# Reshaping an antibody interface with non-histone chromosomal protein 6

The target is non-histone chromosomal protein 6, a fungal DNA-binding protein.

Target sequence: MPKAATKSKSGKGAKGGRKKDPNAPKRGLSAYMFFANEQRDNVREENPGISFGQVGKILGERWKALTDKQRAPYEAKAAADKKRYEDEKQAYNAQADGDDDSSS

Starting antibody Fv: VH: EVQLQQSGADLVKPGASVKLSCTASGFTSTDYIVHWVKQRPEQGLEWIGRIISKNGDTKYDPKFQGKATITTDTSSNTAYLQLSSLTSEDTAVYYCASKPVNSPLDTDYWGQGTSVTVSS VL: DIQMTQSPASLSASVGETVTITCRASGNIGSNLAWYQQKQGKSPQLLVYSGDILADGVPSRFSGSGSGTQYSLKINSLQPEDFGSYYCQHYLNSPWTFGGGTKLEIK

Backbone model:
């Protein structure tokens, strides 16, 4: 029975090769991404029938038009999310006991 | 300085129509959104609808479909709210509120309100 | 269409107290939520947008919080000028419905 034959290559020993590990921490969102996620439906509401690419262009233009004061809350969210990611990454790496050892 | 100036108070009879105006000044953009809001005496705020100045696109709360018609005249920077087939339920203060499209989120400007009284 | 349920409808408090007003949306509004203050005889004035961002000139004793469907406005250390009516409003998509309002009265 060739059930295991599809996993014949064993040359890859690094734990970092698990790009799609569902338990791996998700990278932090940028300040722009927090803004864009908040505003996307509003942009579509204001521009009926608009394409996906044009939504992105308008979001970028709105982002560039913000003052520093208006941008600061999104920068704070991004900084907090970066901290969240780094803390989770440290915990995830510390739980490597019993998993594949990466020495690459 | 942005200002929204609304038309004066109206006393009207049931069954009539009224057209309220909201004139913007001090905007640096001709692309803005005007919202209309109703407030009955000692009641809460009700969103009526909005118009996008650039293309004239309107949206209404379903309960104002057929009652309210929102239009603009971009040459005079004026938005209008027309109310038809007036009843006592239309007695309220009507506000316009506006912000330029693609402007900062905290640039929400309000007119002073227009009182409409429907009385026989 | 998204409905906003605001509570309480009225609230009596003393100067110096802290109060909290809540709004629940019938669907996820993605922090597209504003809080307005309306003093008697005046137009509404924006206090908070994006759920938790203070509008320009609003005192720091006001704060917004929440996400998804649940939102709150907190007023610390009430001042005499804070009494009036408060409304939440979502602006995700049309219609931009308001909550029913909260009348904040002096005790």
């Amino acid at each position: 029975m060739p059930k295991a034959a599809t996993k014949s290559k064993s040359g890859k020993g690094a734990k970092g090769g698990r790009k799609k590990d569902p338990n791996a921490p998700k990278r932090g969102l940028s300040a722009y991404m927090f803004f864009a996620n908040e505003q996307r439906d509003n942009v579509r509401e204001e521009n009926p029938g608009i394409s996906f690419g044009q939504v992105g262009k308008i979001l970028g233009e709105r982002w560039k038009a913000l003052t520093d004061k208006q941008r600061a809350p999104y920068e704070a969210k991004a900084a907090a999310d970066k901290k969240r990611y780094e803390d989770e990454k440290q915990a995830y790496n510390a739980q490597a006991d019993g998993d594949d050892d990466s020495s690459s | 300085e942005v200002q929204l100036q609304q038309s004066g108070a109206d006393l009207v009879k049931p069954g009539a129509s009224v057209k309220l105006s909201c004139t913007a000044s001090g905007f640096t953009s001709t692309d803005y959104i005007v919202h209309w809001v109703k407030q009955r005496p000692e009641q809460g705020l009700e969103w009526i609808g909005r118009i996008i100045s650039k293309n004239g696109d309107t949206k209404y709360d379903p309960k104002f479909q057929g009652k309210a018609t929102i239009t603009t005249d971009t040459s005079s920077n004026t938005a209008y709210l027309q109310l038809s087939s007036l009843t006592s339920e239309d007695t309220a203060v009507y506000y316009c509120a506006s912000k330029p499209v693609n402007s900062p989120l905290d640039t929400d400007y309000w007119g002073q309100g227009t009182s409409v009284t429907v009385s026989s | 269409d998204i409905q906003m349920t605001q509570s309480p409808a009225s609230l009596s408090a003393s100067v110096g107290e802290t109060v909290t007003i809540t709004c629940r949306a019938s669907g996820n509004i993605g922090s597209n939520l504003a809080w307005y203050q309306q003093k008697q005889g005046k137009s509404p004035q924006l206090l908070v947008y994006s759920g938790d961002i203070l509008a320009d000139g609003v005192p720091s004793r006001f704060s917004g919080s929440g996400s998804g469907t649940q939102y709150s406005l907190k007023i610390n250390s009430l001042q005499p000028e804070d009494f009036g009516s408060y409304y939440c409003q979502h602006y995700l998509n049309s219609p931009w419905t308001f909550g029913g309002g909260t009348k904040l009265e002096i005790k």

The site is mostly helical. One stretch carries the acidic E38, D41, E45 and E46, followed by P48 in a loop. Another presents R62, L66, K69, Q70, P73, Y74 and K77.

Every structure and effect described here is computed by a model rather than measured. Antibody residues are marked VH or VL, unmarked residues belong to the target, and numbering is sequential along each chain. Each design is compared with its parent, the best design so far.

## VH K99->E / VL G30->L / VL S94->N

The model suggests that these substitutions leave affinity lower than before. In the parent, VL S94 hydrogen-bonds to E45, VL G30 grazes E38, and VH K99 has no stable partner. The variant cannot be placed reliably, so the cause is unresolved. The starting design remains the parent.

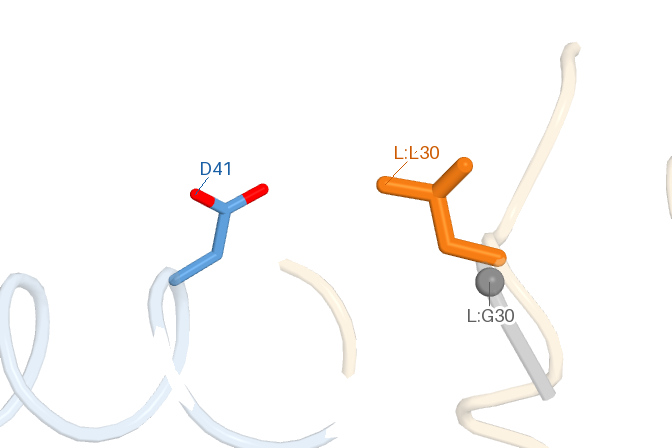
VL G30->L overlaid on the parent's pose near D41, with the old side chain gray, the new one orange and target residues blue. The close-ups each come from a single predicted structure, whose polar contacts are dashed; the discussion ignores those that don't recur across predictions.

## VL N93->R

The prediction places VL N93->R far above the parent. Asparagine only brushes E45, whereas arginine forms a salt bridge with D41. VH I52 also gains contact with P48, while the VL Y91 backbone loses its hydrogen bond to N42. A long, positive side chain probably suits this acidic helix, and the substitution is carried forward.

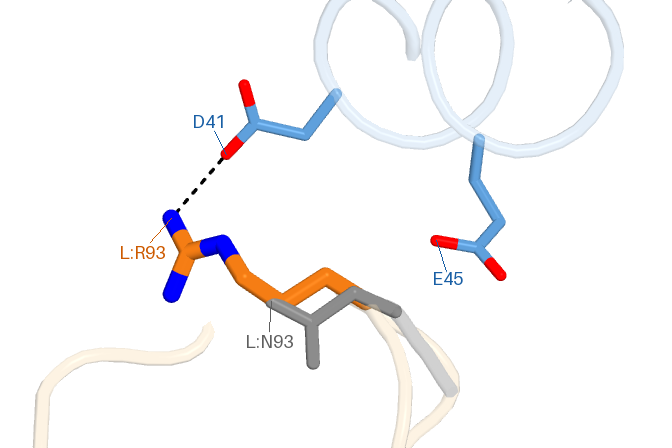
VL N93->R with target D41 and E45.

## VH K54->Y

Here VH K54->Y sharply lowers predicted binding and is dropped. This CDR-H2 lysine has no lasting contact with the target, and the tyrosine variant has no dependable binding geometry, so contacts do not explain the loss.

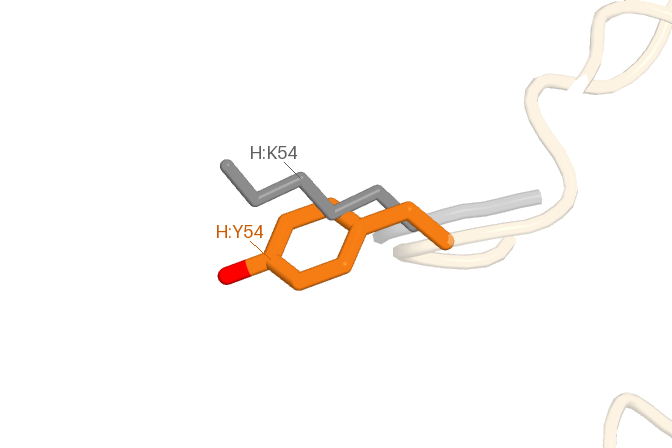
VH K54->Y overlaid on the parent's pose, with no target residue close enough to draw.

## VH N102->D

It would seem that VH N102->D leaves modelled affinity much lower. The CDR-H3 asparagine lies against R62 and hydrogen-bonds to it, while its backbone bonds to E46. The variant's placement is uncertain, but a negative charge near E46 may cost more than pairing with R62 could repay. The parent stands.

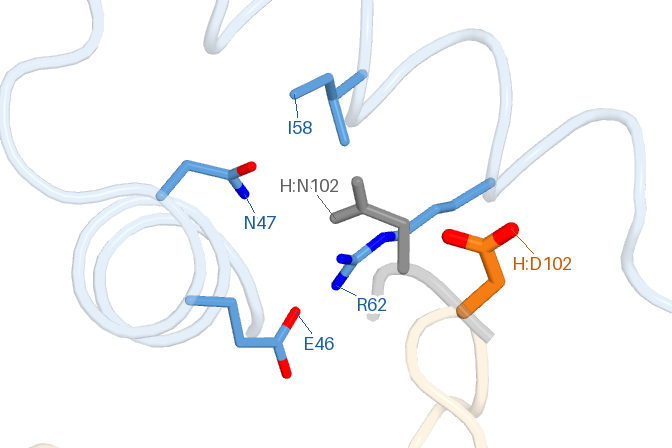
VH N102->D with target E46, N47, I58 and R62.

## VH V101->I

With VH V101->I, the predicted interaction is essentially undisturbed. The CDR-H3 valine skims E46 and N47, and the larger isoleucine rests against E46. That closer fit brings no evident benefit, so valine stays.

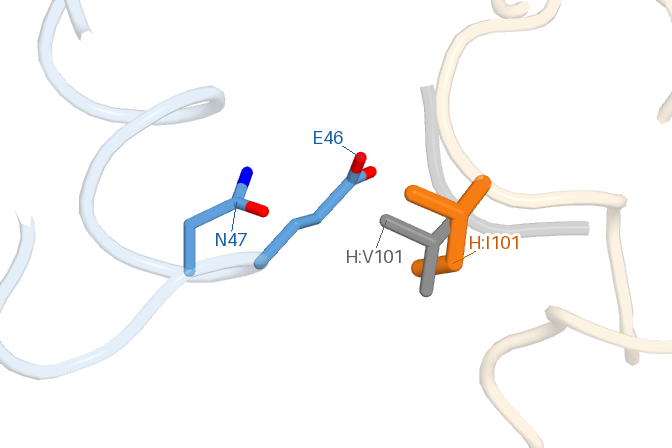
VH V101->I with target E46 and N47.

## VL G30->I

Were the antibody to take on VL G30->I, the expected result would be improved binding. Glycine in CDR-L1 hardly reaches E38, but isoleucine packs against it, plausibly using the glutamate's nonpolar stem. Although VH I33 loses its contact with E46, this design becomes the parent.

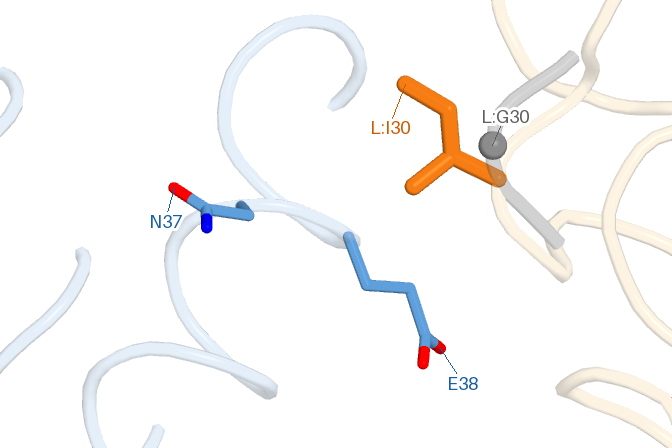
VL G30->I with target N37 and E38.

## VL S94->K

The model suggests that VL S94->K leaves affinity far lower. The CDR-L3 serine hydrogen-bonds to E45 through both backbone and side chain, whereas lysine merely grazes it. VH D57 also loses contact with P48, though VH I33 gains packing on E46 and VL N32 bonds to N42. Precise hydrogen bonding seems to matter more here than opposite charge, and serine stays.

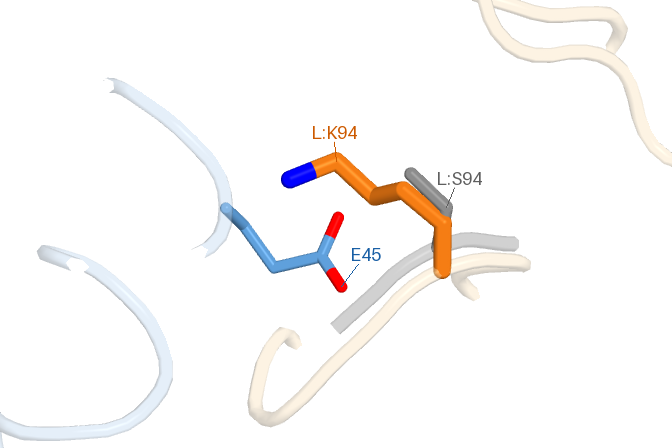
VL S94->K with target E45.

## VL Y49->S

Computed against the target, VL Y49->S sits about level with the parent and is not kept. The framework tyrosine hydrogen-bonds to Q70, while serine finds no stable partner. New contacts may compensate: VH I33 with E46, VL S31 with E38, and VL S50 with Y74.

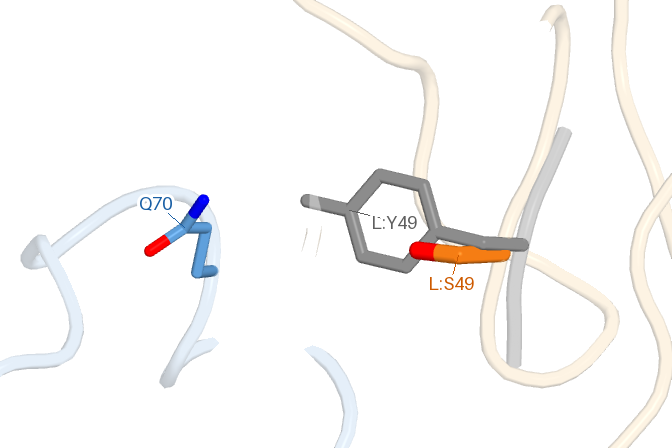
VL Y49->S with target Q70.

## VH L105->F

Here VH L105->F keeps predicted binding roughly steady. The CDR-H3 leucine lightly touches Q39, Q70 and Y74, and phenylalanine makes no persistent contact. VL N32 and VL Y91 gain hydrogen bonds to N42, perhaps offsetting the lost links from VH K99 to E46 and from VH N102 to E46 and N47. Leucine stays.

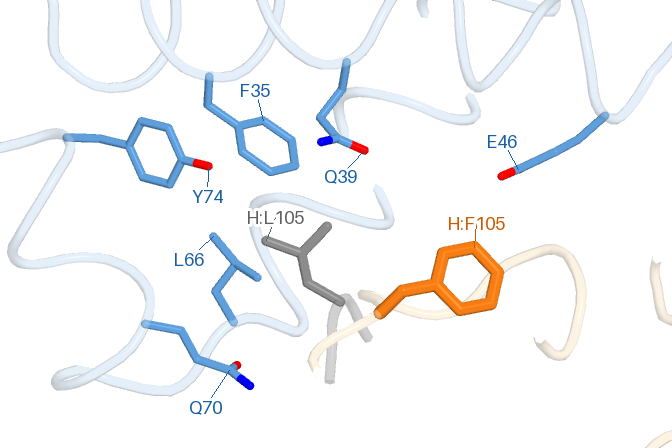
VH L105->F with target F35, Q39, E46, L66, Q70 and Y74.

## VL R93->I

VL R93->I appears to leave computed affinity lower. Isoleucine still lies against D41 but cannot form arginine's salt bridge, and renewed contact between VH I33 and E46 does not make up the difference. Arginine outperforms both asparagine and isoleucine, which suggests that its charge matters, and it is retained.

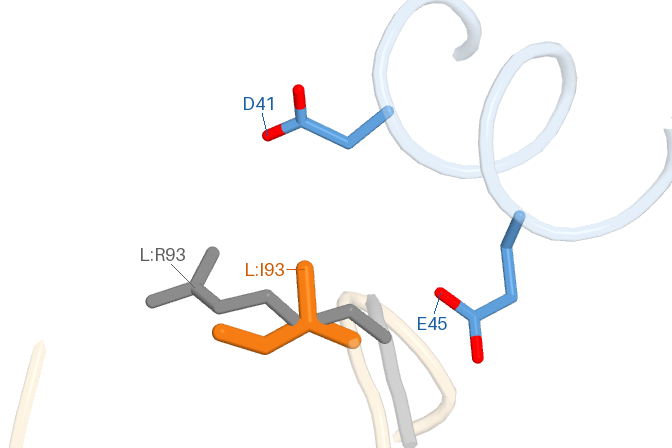
VL R93->I with target D41 and E45.

## VH R50->Y / VH K99->R / VL L54->E

Due to these substitutions, the modelled interaction is severely undermined. In the parent, VH R50 and VH K99 form salt bridges with E45 and E46 respectively, and the VL L54 backbone bonds to K69. Removing the charge facing E45 may contribute, but the variant has no trustworthy pose and the effects cannot be separated. None is kept.

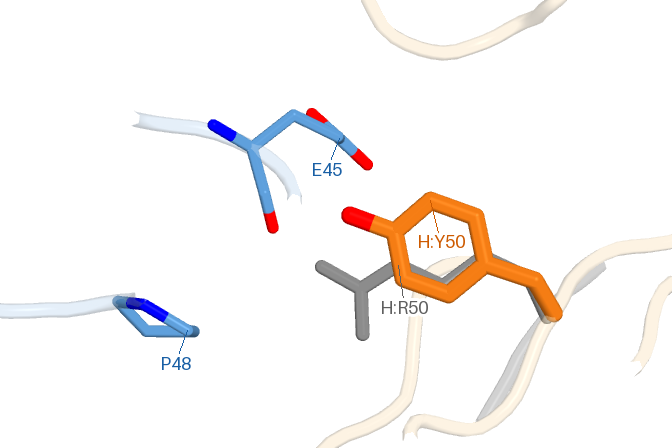
VH R50->Y overlaid on the parent's pose near target E45 and P48.

## VL S50->N

Were the antibody to adopt VL S50->N, the predicted result would be weaker binding. This CDR-L2 position trades a hydrogen bond to E38 for bonds to Q39 and Y74. Despite gains elsewhere at E38 and N42, VH D106 loses Q70, VL I53 loses P73, and VL D56 loses its salt bridge with K69. The larger side chain may displace its neighbours, and serine stays.

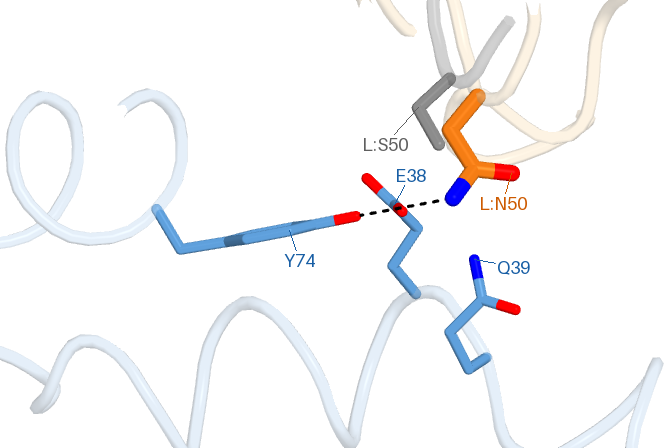
VL S50->N with target E38, Q39 and Y74.

## VH L105->G / VL S50->G / VL A55->P

The model suggests that this combination leaves affinity far below the parent's. The glycines give up the VL S50 hydrogen bond to E38 and the faint contacts of VH L105, while proline, like alanine, only skirts K69. Added packing by VL S31 and VL I53 does not rescue the design, which is discarded. Altered loop flexibility may contribute, but no single substitution can be blamed.

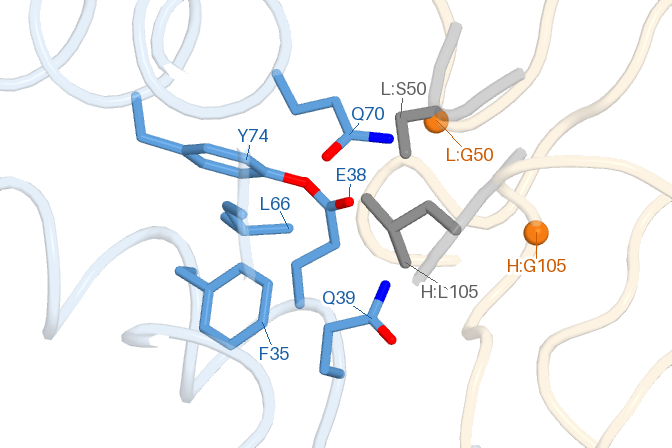
VL S50->G / VH L105->G with target F35, E38, Q39, L66, Q70 and Y74.

## VH R50->H / VH I52->H / VH N102->H

The prediction places these histidines below the parent. VH H50 loses the salt bridge to E45, VH H52 packs against E46 but no longer P48, and VH H102 exchanges hydrogen bonds to E46, N47 and R62 for a glancing touch on R62. The VH K99 salt bridge also disappears. Mostly neutral histidine is probably a poor stand-in for arginine, though that change is not isolated. The parent stands.

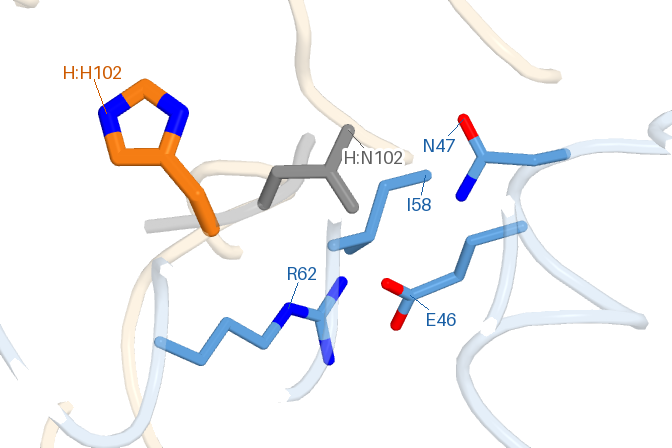
VH N102->H with target E46, N47, I58 and R62.

## VH I52->Y / VL I53->L / VL L54->Y

Here the substitutions greatly lower expected binding. VL L53 extends packing from P73 to Q70 and Y74, but VH Y52 gives up close contact with E46 and P48, and VL Y54 loses the backbone bond to K69. The VL D56 salt bridge and the VH N102 bonds to E46 and N47 also go. The bulky rings may jointly unsettle the interface, and the design is dropped.

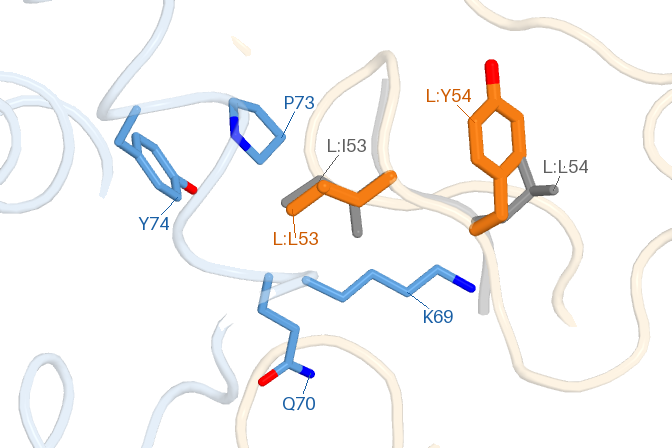
VL I53->L / VL L54->Y with target K69, Q70, P73 and Y74.

## VH N102->G / VH P104->I / VL D52->S

It would seem that these substitutions leave predicted affinity higher. Where proline only grazes Q70, VH I104 nestles against F35, L66 and Q70. VH G102 bonds to E46 and R62 through its backbone, and VL S52, like the aspartate before it, scarcely meets P73. VL S31 also gains a hydrogen bond to K77. Covering the hydrophobic patch plausibly helps, but credit belongs to the whole set, which is carried forward.

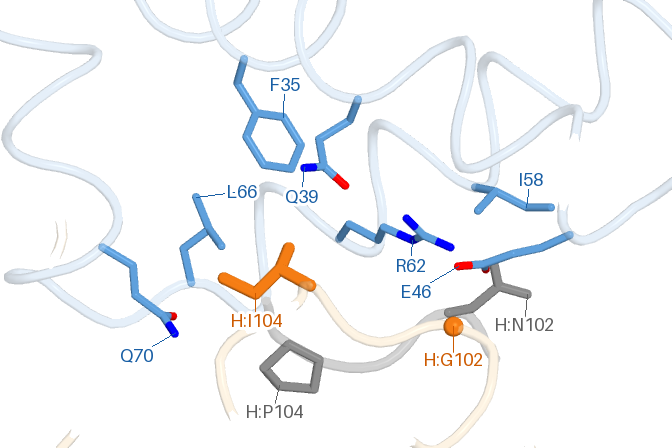
VH N102->G / VH P104->I with target residues including F35, E46, R62, L66 and Q70.

## VL I53->K

Due to VL I53->K, the computed interaction is greatly weakened. The CDR-L2 isoleucine lies against K69, Q70 and P73. The variant cannot be positioned with confidence, but lysine may both spoil that packing and repel K69. Isoleucine stays.

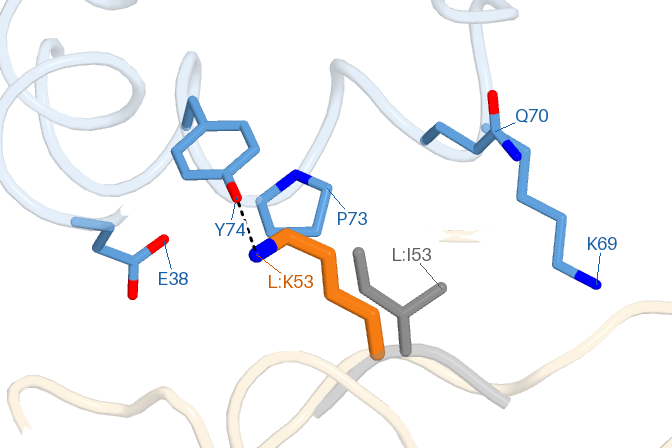
VL I53->K with target E38, K69, Q70, P73 and Y74.

## VH V101->I in the current parent

Were this parent to take on VH V101->I, predicted binding would be about the same. Isoleucine again makes closer contact with E46, but backbone hydrogen bonds are lost from VH G102 to E46 and R62 and from VL L92 to N42. Valine stays.

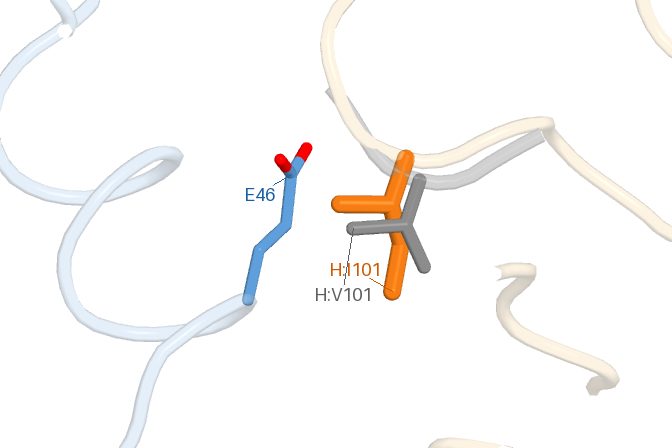
VH V101->I with target E46.

## The resulting antibody

The best design carries VH N102->G / VH P104->I / VL G30->I / VL D52->S / VL N93->R. Its interface is modelled confidently, and it is predicted to bind far better than the starting Fv.

Final sequence: VH: EVQLQQSGADLVKPGASVKLSCTASGFTSTDYIVHWVKQRPEQGLEWIGRIISKNGDTKYDPKFQGKATITTDTSSNTAYLQLSSLTSEDTAVYYCASKPVGSILDTDYWGQGTSVTVSS VL: DIQMTQSPASLSASVGETVTITCRASGNIISNLAWYQQKQGKSPQLLVYSGSILADGVPSRFSGSGSGTQYSLKINSLQPEDFGSYYCQHYLRSPWTFGGGTKLEIK

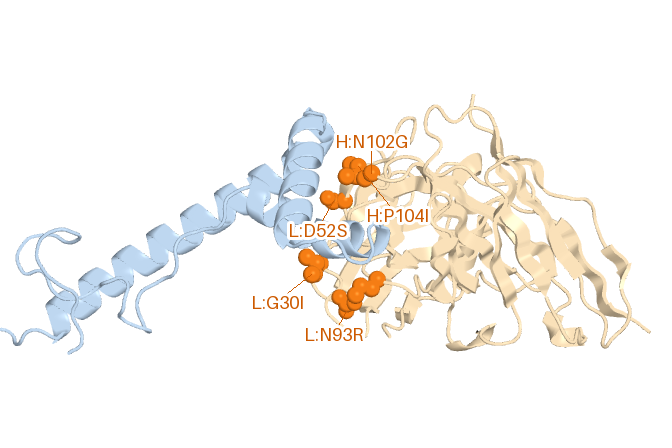
The final complex, with the target pale blue, the antibody pale orange and side chains that differ from the start as orange spheres.

## What this target wants from a binder

Along the acidic helix, the predictions favor well-placed positive charges, most clearly VL R93 facing D41. VH R50 and VH K99 pair with E45 and E46, though they are varied only in combinations. The same helix seems to suit small hydrogen-bonding side chains at VL S50 and VL S94, and a branched hydrophobic one at VL I30 against E38.

Across the rest of the site, the predictions favor aliphatic packing: VL I53 against K69, Q70 and P73, and VH I104 against F35 and L66, the latter supported only together with VH G102 and VL S52.

They disfavor lysine at VL 53 or VL 94, asparagine at VL 50, aspartate at VH 102 and tyrosine at VH 54. Extra bulk at VH 101 or VH 105 brings no expected gain.